Reading a nanobody interface on a bAvd-like domain

The starting design is a 123-residue nanobody that sits against a largely helical face of a bAvd-like domain-containing protein from Candidatus Kaiserbacteria. Every structure and outcome here is computed, with nothing measured in a lab.

Target: MRPSDGFDLPIFHSAYQLLLSVHARTGKFPKQDRYTIGERLQVLAMDFLGFIIRANAVRGDGRRELLSEASVTLDLFKVMLRLANDTKALPEKGYLDLANQSREIGRQLGGWIKST

Starting design: QVQLVESGGGLVQAGGSLRLSCAASGATDSLVLMTWFRQAPGKEREFVAAVLKLLDFKTYLPSVKGRFTISRDNAKNTVYLQMSSLKPEDTAVYYCGGRTLDGGSPFGSADYWGQGTQVTVSS

Computed backbone of the complex, before any changes:
């Protein structure tokens, strides 16, 4: 048994679930919003998952750079999420659900960055 | 329990193409992500590409994006890596990895591994 530097963080699980949630909710957007705001949310969630997958597969400076990209991507996702709610594409309940998931992922990512 | 078997490797000249296959058997319903890695002699294992089983999601090592395409055939439980415009620096043993949702830590790269298939690109 070895000591842990940080956390057993389930960030892959959380990022995967976020992507499934985004897929489901953007599919219910009004048609005019699916290929604009909806598509952008999907791309950001996919990019975030991609950065997490790649960061998990590398060590050192490459990991730190990928985690930084993940952090920026998550920030942009949160901005687009608020826009989706403000423009009525995403109902309040869906907004709160995705926002809560994003906040938890942010805590997990912060922990990962600290331990890297 | 999941078993992964790679095939399709070989010797090819620079500029050529190969298609790698990764056949999965056993409890394959538990797999959510399939990944190709590679390892050249004396180097660390390197991520190449990954695909989700449920959604049209793919991500690539930047140096192979546009040259390699990962795809899946869920009916055959098989993942492919179509490699085009091959370069000598692509020479490596290519490994297929499978990841479950609740398996390893976020720092693990795959829960199941194949034995690998050699790709050699000559000039």
């Amino acid at each position: 048994m070895r000591p842990s530097d940080g956390f057993d963080l389930p960030i892959f699980h959380s990022a995967y679930q976020l992507l499934l949630s985004v897929h489901a909710r953007t599919g219910k957007f009004p048609k005019q919003d699916r290929y604009t705001i909806g598509e952008r949310l999907q791309v950001l969630a996919m990019d975030f998952l991609g950065f997490i997958i790649r960061a998990n597969a590398v060590r050192g400076d490459g990991r730190r750079e990928l985690l930084s990209e993940a952090s920026v991507t998550l920030d942009l996702f949160k901005v687009m999420l608020r826009l989706a709610n403000d423009t009525k594409a995403l109902p309040e309940k869906g907004y709160l659900d995705l926002a809560n998931q994003s906040r938890e992922i942010g805590r997990q990512l912060g922990g990962w960055i600290k331990s890297t | 329990q999941v078993q992964l078997v790679e095939s399709g490797g070989g010797l090819v000249q620079a500029g050529g193409s190969l298609r790698l296959s990764c056949a999965a058997s056993g409890a394959t319903d538990s797999l959510v992500l399939m990944t190709w890695f590679r390892q050249a002699p004396g180097k660390e294992r390197e991520f190449v590409a990954a695909v989700l089983k449920l959604l049209d999601f793919k991500t690539y090592l930047p140096s192979v994006k546009g040259r390699f395409t990962i795809s899946r055939d869920n009916a055959k439980n098989t993942v492919y890596l179509q490699m085009s415009s091959l370069k000598p620096e692509d020479t490596a043993v290519y490994y297929c990895g499978g990841r479950t949702l609740d398996g390893g830590s976020p720092f693990g790269s795959a829960d199941y591994w194949g034995q690998g298939t050699q790709v050699t690109v000559s000039s």

Numbering is sequential along each chain and follows no antibody scheme. The binder's Val32 and Leu33 in CDR1, with Arg99 and Leu101 in CDR3, gather around target Phe12. In CDR2, Leu52, Leu55 and Phe57 cover a mostly hydrophobic surface that includes target Tyr16, Leu19, Met46 and Leu49, while framework Phe47 and Pro62 meet target Arg54. Each design is built on and compared with the best so far, called the template.

Under Thr59→Arg/Ser105→Asn, the interface is predicted to become much weaker. Thr59 in CDR2 rests on target Gly50, and Ser105 in CDR3 grazes target Asp8. The variant cannot be placed reliably, so repulsion between Arg59 and nearby target Arg54 is only a plausible guess.

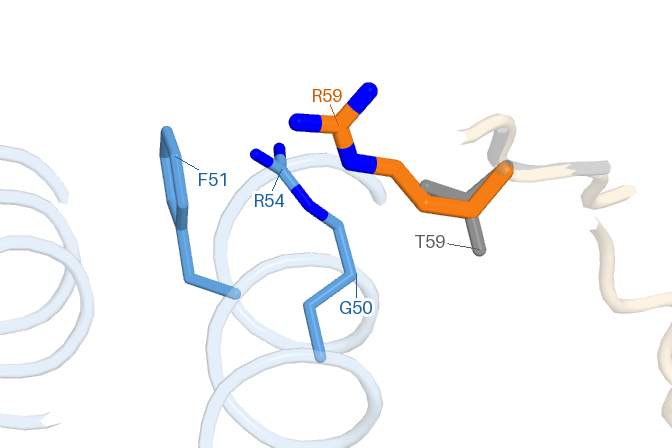
Thr59→Arg near target Gly50, Phe51 and Arg54, with the old side chain gray, the new one orange and target residues blue. Throughout, dashed lines are the polar contacts of just the one model drawn; a bond that most other predictions lack is treated as absent in the text.

Predicted affinity for Gly104→Asp/Phe107→Gly/Gly108→Asn is improved. Within CDR3, Asn108 turns a light touch on target Asn56 into a backbone hydrogen bond. Gly107 sheds a ring that has no steady partner, and position 104 has none before or after. The new bond may help, but no replacement is isolated. All three enter the template.

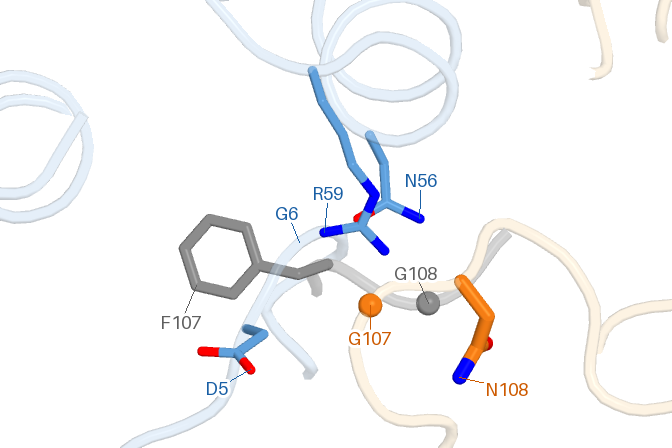
Phe107→Gly/Gly108→Asn with target Asp5, Gly6, Asn56 and Arg59.

If Leu101→Asn/Asp104→Trp/Asn108→Trp is tested, it is expected to come out behind the template. Leu101 lies against target Phe12, His13 and Tyr16; asparagine hydrogen-bonds to the histidine but leaves the phenylalanine. Trp108 trades the bond to target Asn56 for contact with target Ser4, and Trp104 finds no steady partner. The new contacts probably fail to repay those lost.

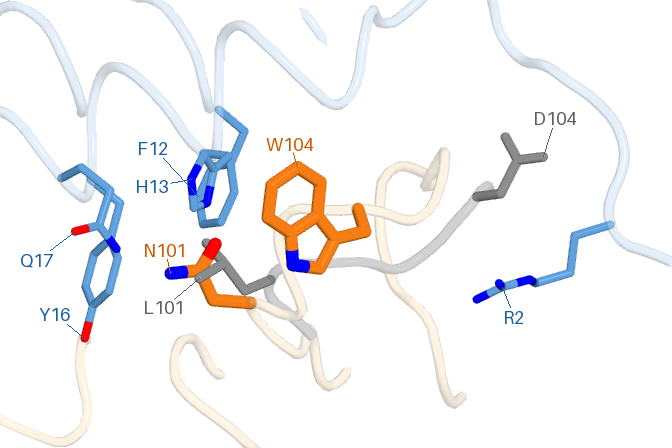
Leu101→Asn/Asp104→Trp with target Arg2, Phe12, His13, Tyr16 and Gln17.

Val32→Leu/Arg99→Met/Gly107→Asn is predicted to render the binder far less potent. In the template, Val32 meets target Phe12 and Tyr16, Arg99 meets target Phe7 and Phe12, and Gly107 brushes target Asp5. Leucine might crowd the aromatic patch, but without a dependable pose the contacts cannot settle the cause.

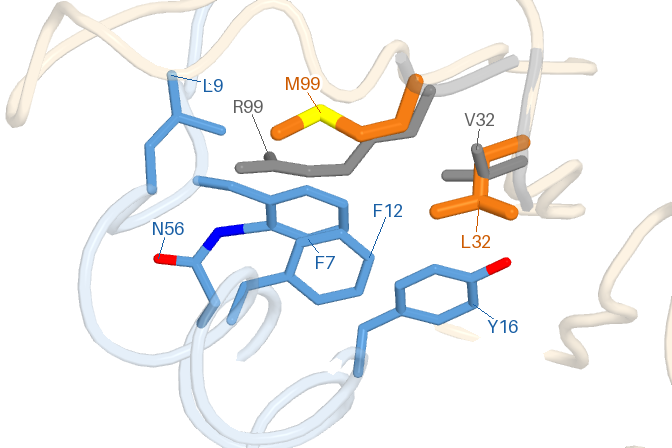
Val32→Leu/Arg99→Met with target Phe7, Leu9, Phe12, Tyr16 and Asn56.

Once Arg99→Lys/Gly103→Ser is made, the modelled interaction is strengthened. Lys99 keeps target Phe12 and releases target Phe7, while Ser103 loses a faint touch on target Leu9. The likely gain is indirect: binder Asp104 now settles against target Pro10 and Phe12 and hydrogen-bonds to the latter's backbone. A target helix begins here, and the free amides at a helix start suit a carboxylate. Both replacements are carried forward.

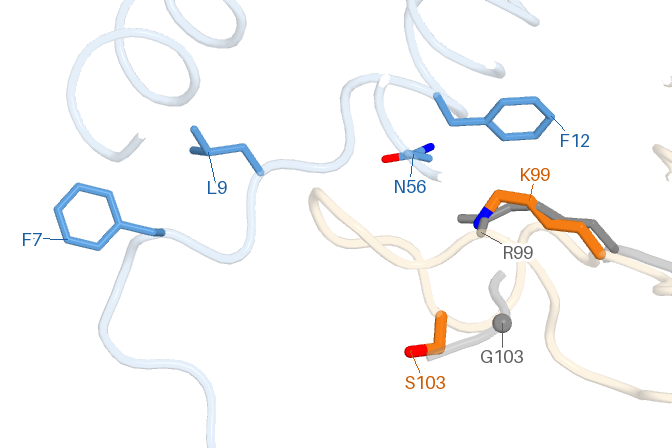
Arg99→Lys/Gly103→Ser with target Phe7, Leu9, Phe12 and Asn56.

Under Leu101→Pro/Ser109→Leu, the computed interface becomes much weaker. Pro101 leaves target Phe12 and only skims target His13 and Tyr16, while position 109 shifts from target Ala57 to Ile53. Binder Asp104 also loses bonds to the target backbone, suggesting that proline's rigid ring both removes packing and distorts CDR3.

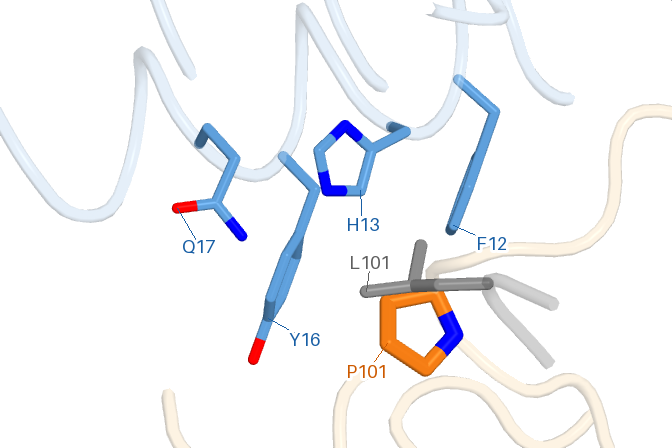
Leu101→Pro with target Phe12, His13, Tyr16 and Gln17.

Predicted affinity for Val32→His/Ser105→Tyr/Pro106→Tyr is severely compromised. Tyr105 reaches much more of the target than serine does, including target Ile11, Phe12 and Trp112. However, His32 loses target Phe12, Tyr106 abandons target Leu9 and Trp112 for Pro3, and binder Asp104 lets go of target Pro10 and Phe12. The added rings seem to displace better contacts than they make.

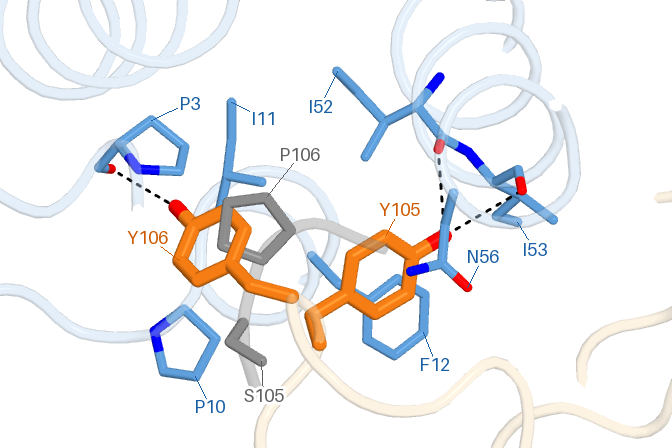
Ser105→Tyr/Pro106→Tyr with target Pro3, Pro10, Ile11, Phe12, Ile52, Ile53 and Asn56.

If tested, Asn108→Lys/Ser109→His is expected to trail the template. Lys108 makes a backbone hydrogen bond to target Asn56, which Asn108 by now only brushes. His109 keeps target Ala57 but loses serine's contact with target Asn56. Binder Asp104 again loses bonds at the helix start, which may outweigh the gain.

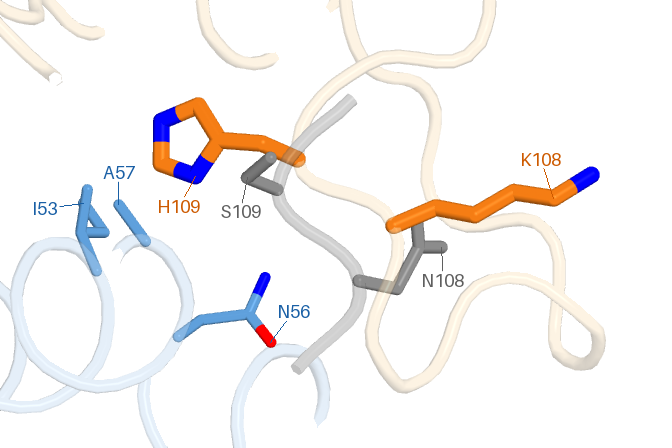
Asn108→Lys/Ser109→His with target Ile53, Asn56 and Ala57.

Phe57→Leu/Gly107→Gln renders the binder less potent in the prediction. Phe57 spans target Met46, Leu49, Gly50 and Ile53, where the glycine plausibly leaves room for a flat ring; leucine reaches only the methionine. Gln107 loses the backbone bond that Gly107 now makes to target Asn56, so either replacement could be responsible.

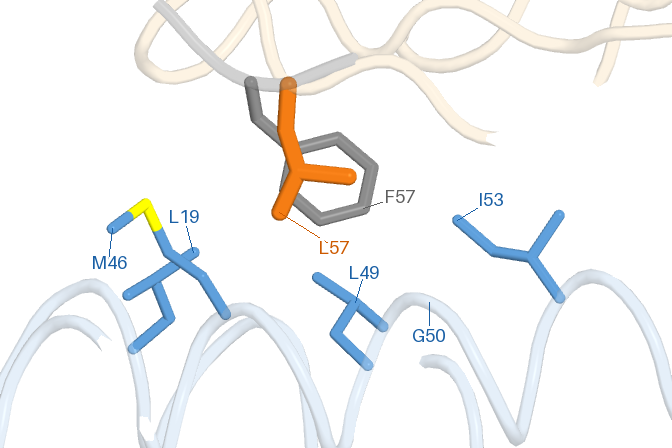
Phe57→Leu with target Leu19, Met46, Leu49, Gly50 and Ile53.

Once Thr59→Glu/Asp102→Glu is made, the predicted interaction is strengthened. Glu59 keeps threonine's contact with target Gly50 and adds a salt bridge to target Arg54. That charge pairing is the likelier explanation, since position 102 in CDR3 has no steady contact in either form, though neither is tried alone. Both join the template.

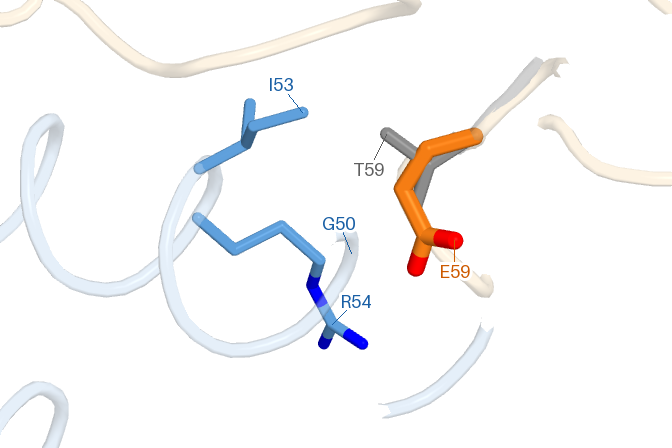
Thr59→Glu with target Gly50, Ile53 and Arg54.

Under Leu52→Met/Gly107→Arg, the interface is predicted to weaken. Leu52 bridges target Tyr16 and Leu49, whereas methionine swaps the latter for target Leu19. Arg107 reaches target Trp112 but gives up the backbone bond to target Asn56, and binder Asp104 loosens. As with glutamine, a side chain at 107 may disturb a turn that glycine allows.

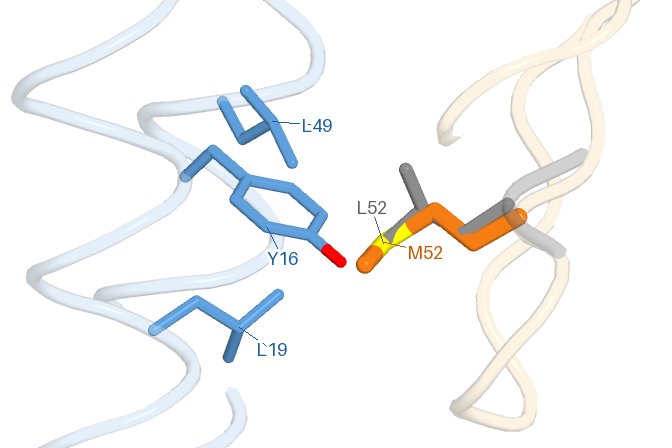
Leu52→Met with target Tyr16, Leu19 and Leu49.

Computed affinity for Phe57→Tyr/Asp104→Asn is badly compromised. Tyr57 hydrogen-bonds to the backbone of target Met46 and Gly50 but stops packing against target Leu49 and Ile53. Asp104 bonds to the backbone of target Ile11, Phe12 and His13, whereas neutral asparagine merely grazes target Pro10. These conservative-looking replacements appear to remove both a hydrophobic fit and a charged helix cap.

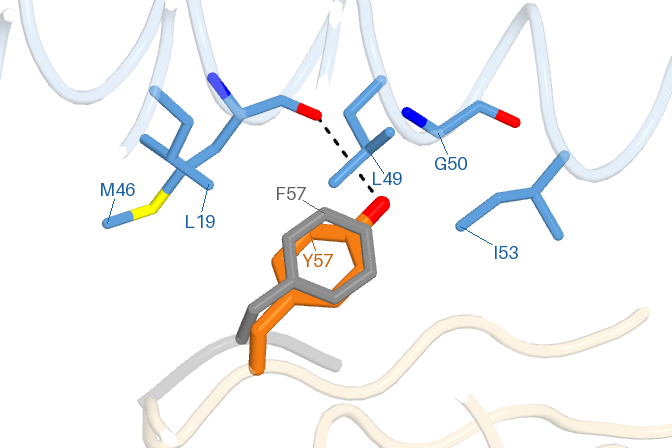
Phe57→Tyr with target Leu19, Met46, Leu49, Gly50 and Ile53.

If Glu59→Tyr/Lys99→Phe/Asn108→Arg is tested, it is expected to fall behind the template. Tyr59 touches more surface but replaces the salt bridge to target Arg54 with a hydrogen bond. Phe99 moves from target Phe12 to Phe7, and Arg108 just reaches target Leu9. The whole binder shifts, taking its Leu52 and Phe57 off target Leu49, so the cost is probably shared.

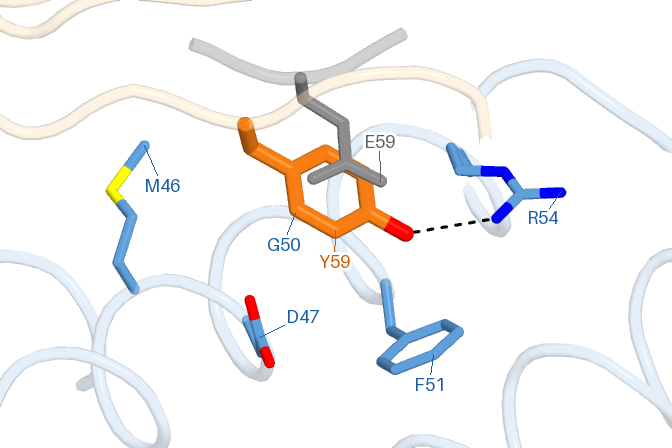
Glu59→Tyr with target Met46, Asp47, Gly50, Phe51 and Arg54.

Ala50→Ser/Leu52→Ala/Phe57→Thr is predicted to leave the binder far less potent. Binder Ala50 hardly meets target Ile53, but Leu52 and Phe57 cover the hydrophobic patch around target Leu49. No trustworthy pose emerges, so it remains an inference that shrinking both strips CDR2 of its hold.

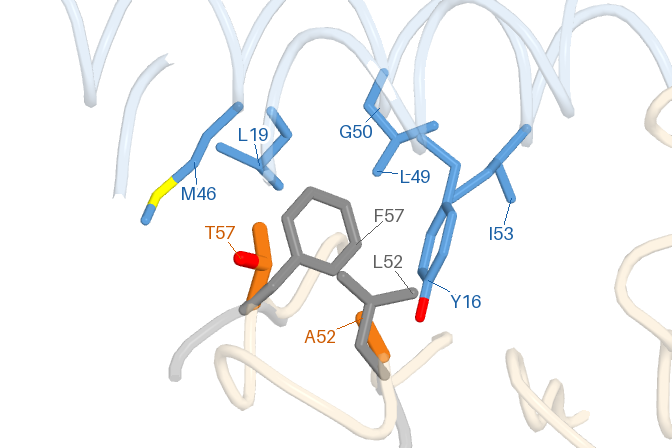
Leu52→Ala/Phe57→Thr with target Tyr16, Leu19, Met46, Leu49, Gly50 and Ile53.

Once Val32→Tyr/Pro106→Trp/Asn108→Pro is made, the modelled interaction is greatly undermined. Tyr32 keeps target Tyr16 but loses target Phe12, as do binder Leu101 and Asp104. Trp106 exchanges target Leu9 for Pro3 and Ile11, and position 108 stays marginal. Extra bulk may pry apart the cluster around the target phenylalanine.

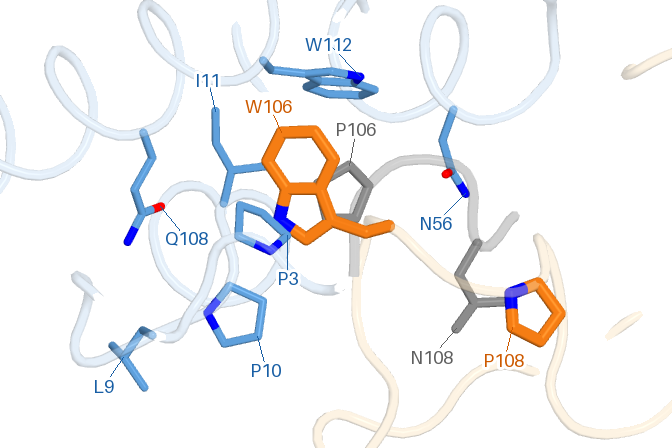
Pro106→Trp/Asn108→Pro with target Pro3, Leu9, Pro10, Ile11, Asn56, Gln108 and Trp112.

Under Leu33→Val/Leu101→Ile, the computed interface becomes weaker. Leu33 spans target Phe12 and Ile53, and the shorter valine reaches only the first. Ile101 keeps leucine's partners, although binder Asp104 loses its bond to the backbone of target His13. Length and branching seem to matter even when hydrophobic character is kept.

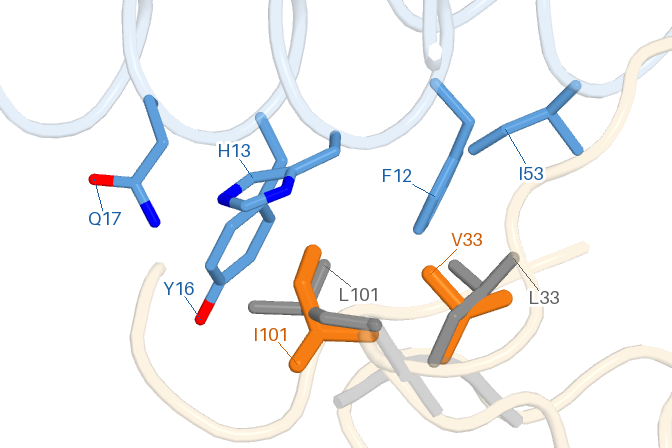
Leu33→Val/Leu101→Ile with target Phe12, His13, Tyr16, Gln17 and Ile53.

Predicted affinity for Phe57→Tyr/Ser105→Thr/Ser109→Ile is heavily compromised. Tyr57 again trades packing on target Leu49 and Ile53 for bonds to the target backbone. Thr105 loses only glancing contacts, and Ile109 keeps target Asn56 and Ala57. With binder Asp104 retained this time, suspicion falls more firmly on the tyrosine hydroxyl, which is costly to bury.

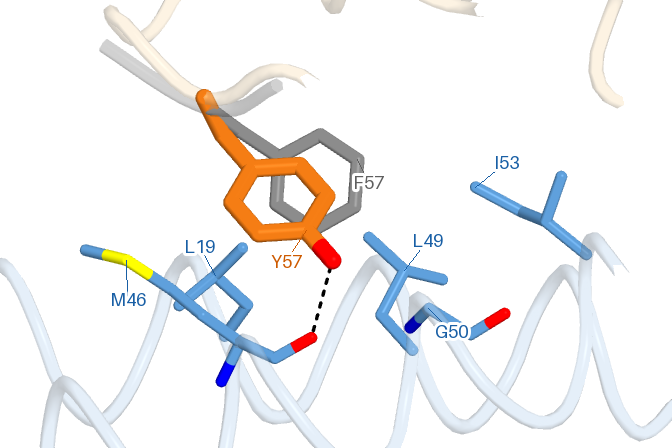
Phe57→Tyr beside target Leu19, Met46, Leu49, Gly50 and Ile53.

If tested, Asp56→Leu/Lys99→Leu/Leu101→Arg is expected to land far behind the template. Binder position 56 still only skims target Met46, and Leu99 keeps target Phe12. Arg101 loses leucine's packing and scarcely reaches target His13, the pose moves, and binder Asp104 loosens. A long, charged side chain probably fits this aromatic patch poorly.

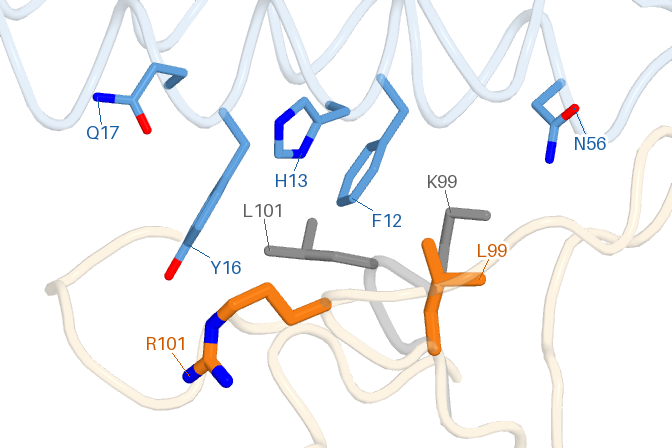
Lys99→Leu/Leu101→Arg with target Phe12, His13, Tyr16, Gln17 and Asn56.

The best design overall carries Thr59→Glu/Arg99→Lys/Asp102→Glu/Gly103→Ser/Gly104→Asp/Phe107→Gly/Gly108→Asn. It is predicted to bind far better than the start, with a confidently modelled interface.

Final design: QVQLVESGGGLVQAGGSLRLSCAASGATDSLVLMTWFRQAPGKEREFVAAVLKLLDFKEYLPSVKGRFTISRDNAKNTVYLQMSSLKPEDTAVYYCGGKTLESDSPGNSADYWGQGTQVTVSS

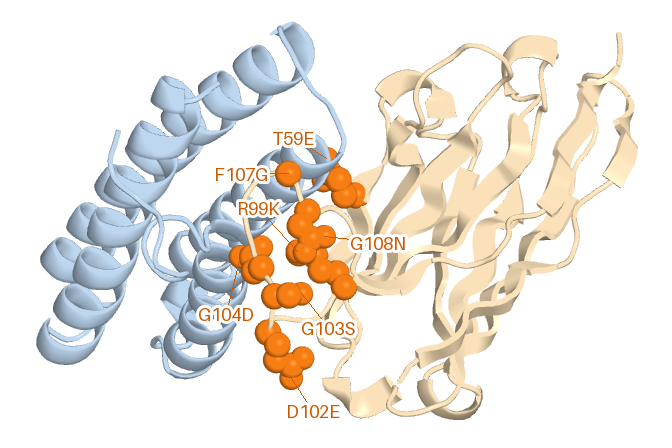
The whole final complex, with the target pale blue, the binder pale orange and side chains that differ from the start as orange spheres.

For this target, the predictions favor a closely fitted hydrophobic core: aliphatic Val32, Leu33 and Leu101 around target Phe12, and Leu52 with the plain ring of Phe57 over target Leu49. Binder Phe47, Leu55 and Pro62 extend that surface, though they are never varied. At the edges, the predictions favor two acids, Glu59 facing target Arg54 and Asp104 capping the target helix at Ile11 to His13. That cap appears once Lys99 and Ser103 are present, and compact Pro106, Gly107 and Ser109 lay the rest of CDR3 along the target.

The predictions disfavor designs with larger residues at binder positions 32, 106 or 107, a hydroxyl or smaller side chain at 57, positive charge at 59, or a polar residue or proline at 101. These replacements all come in groups, so each assignment is an inference. The recurring warning is that new contacts do not appear to pay when they loosen the hydrophobic core or the aspartate cap.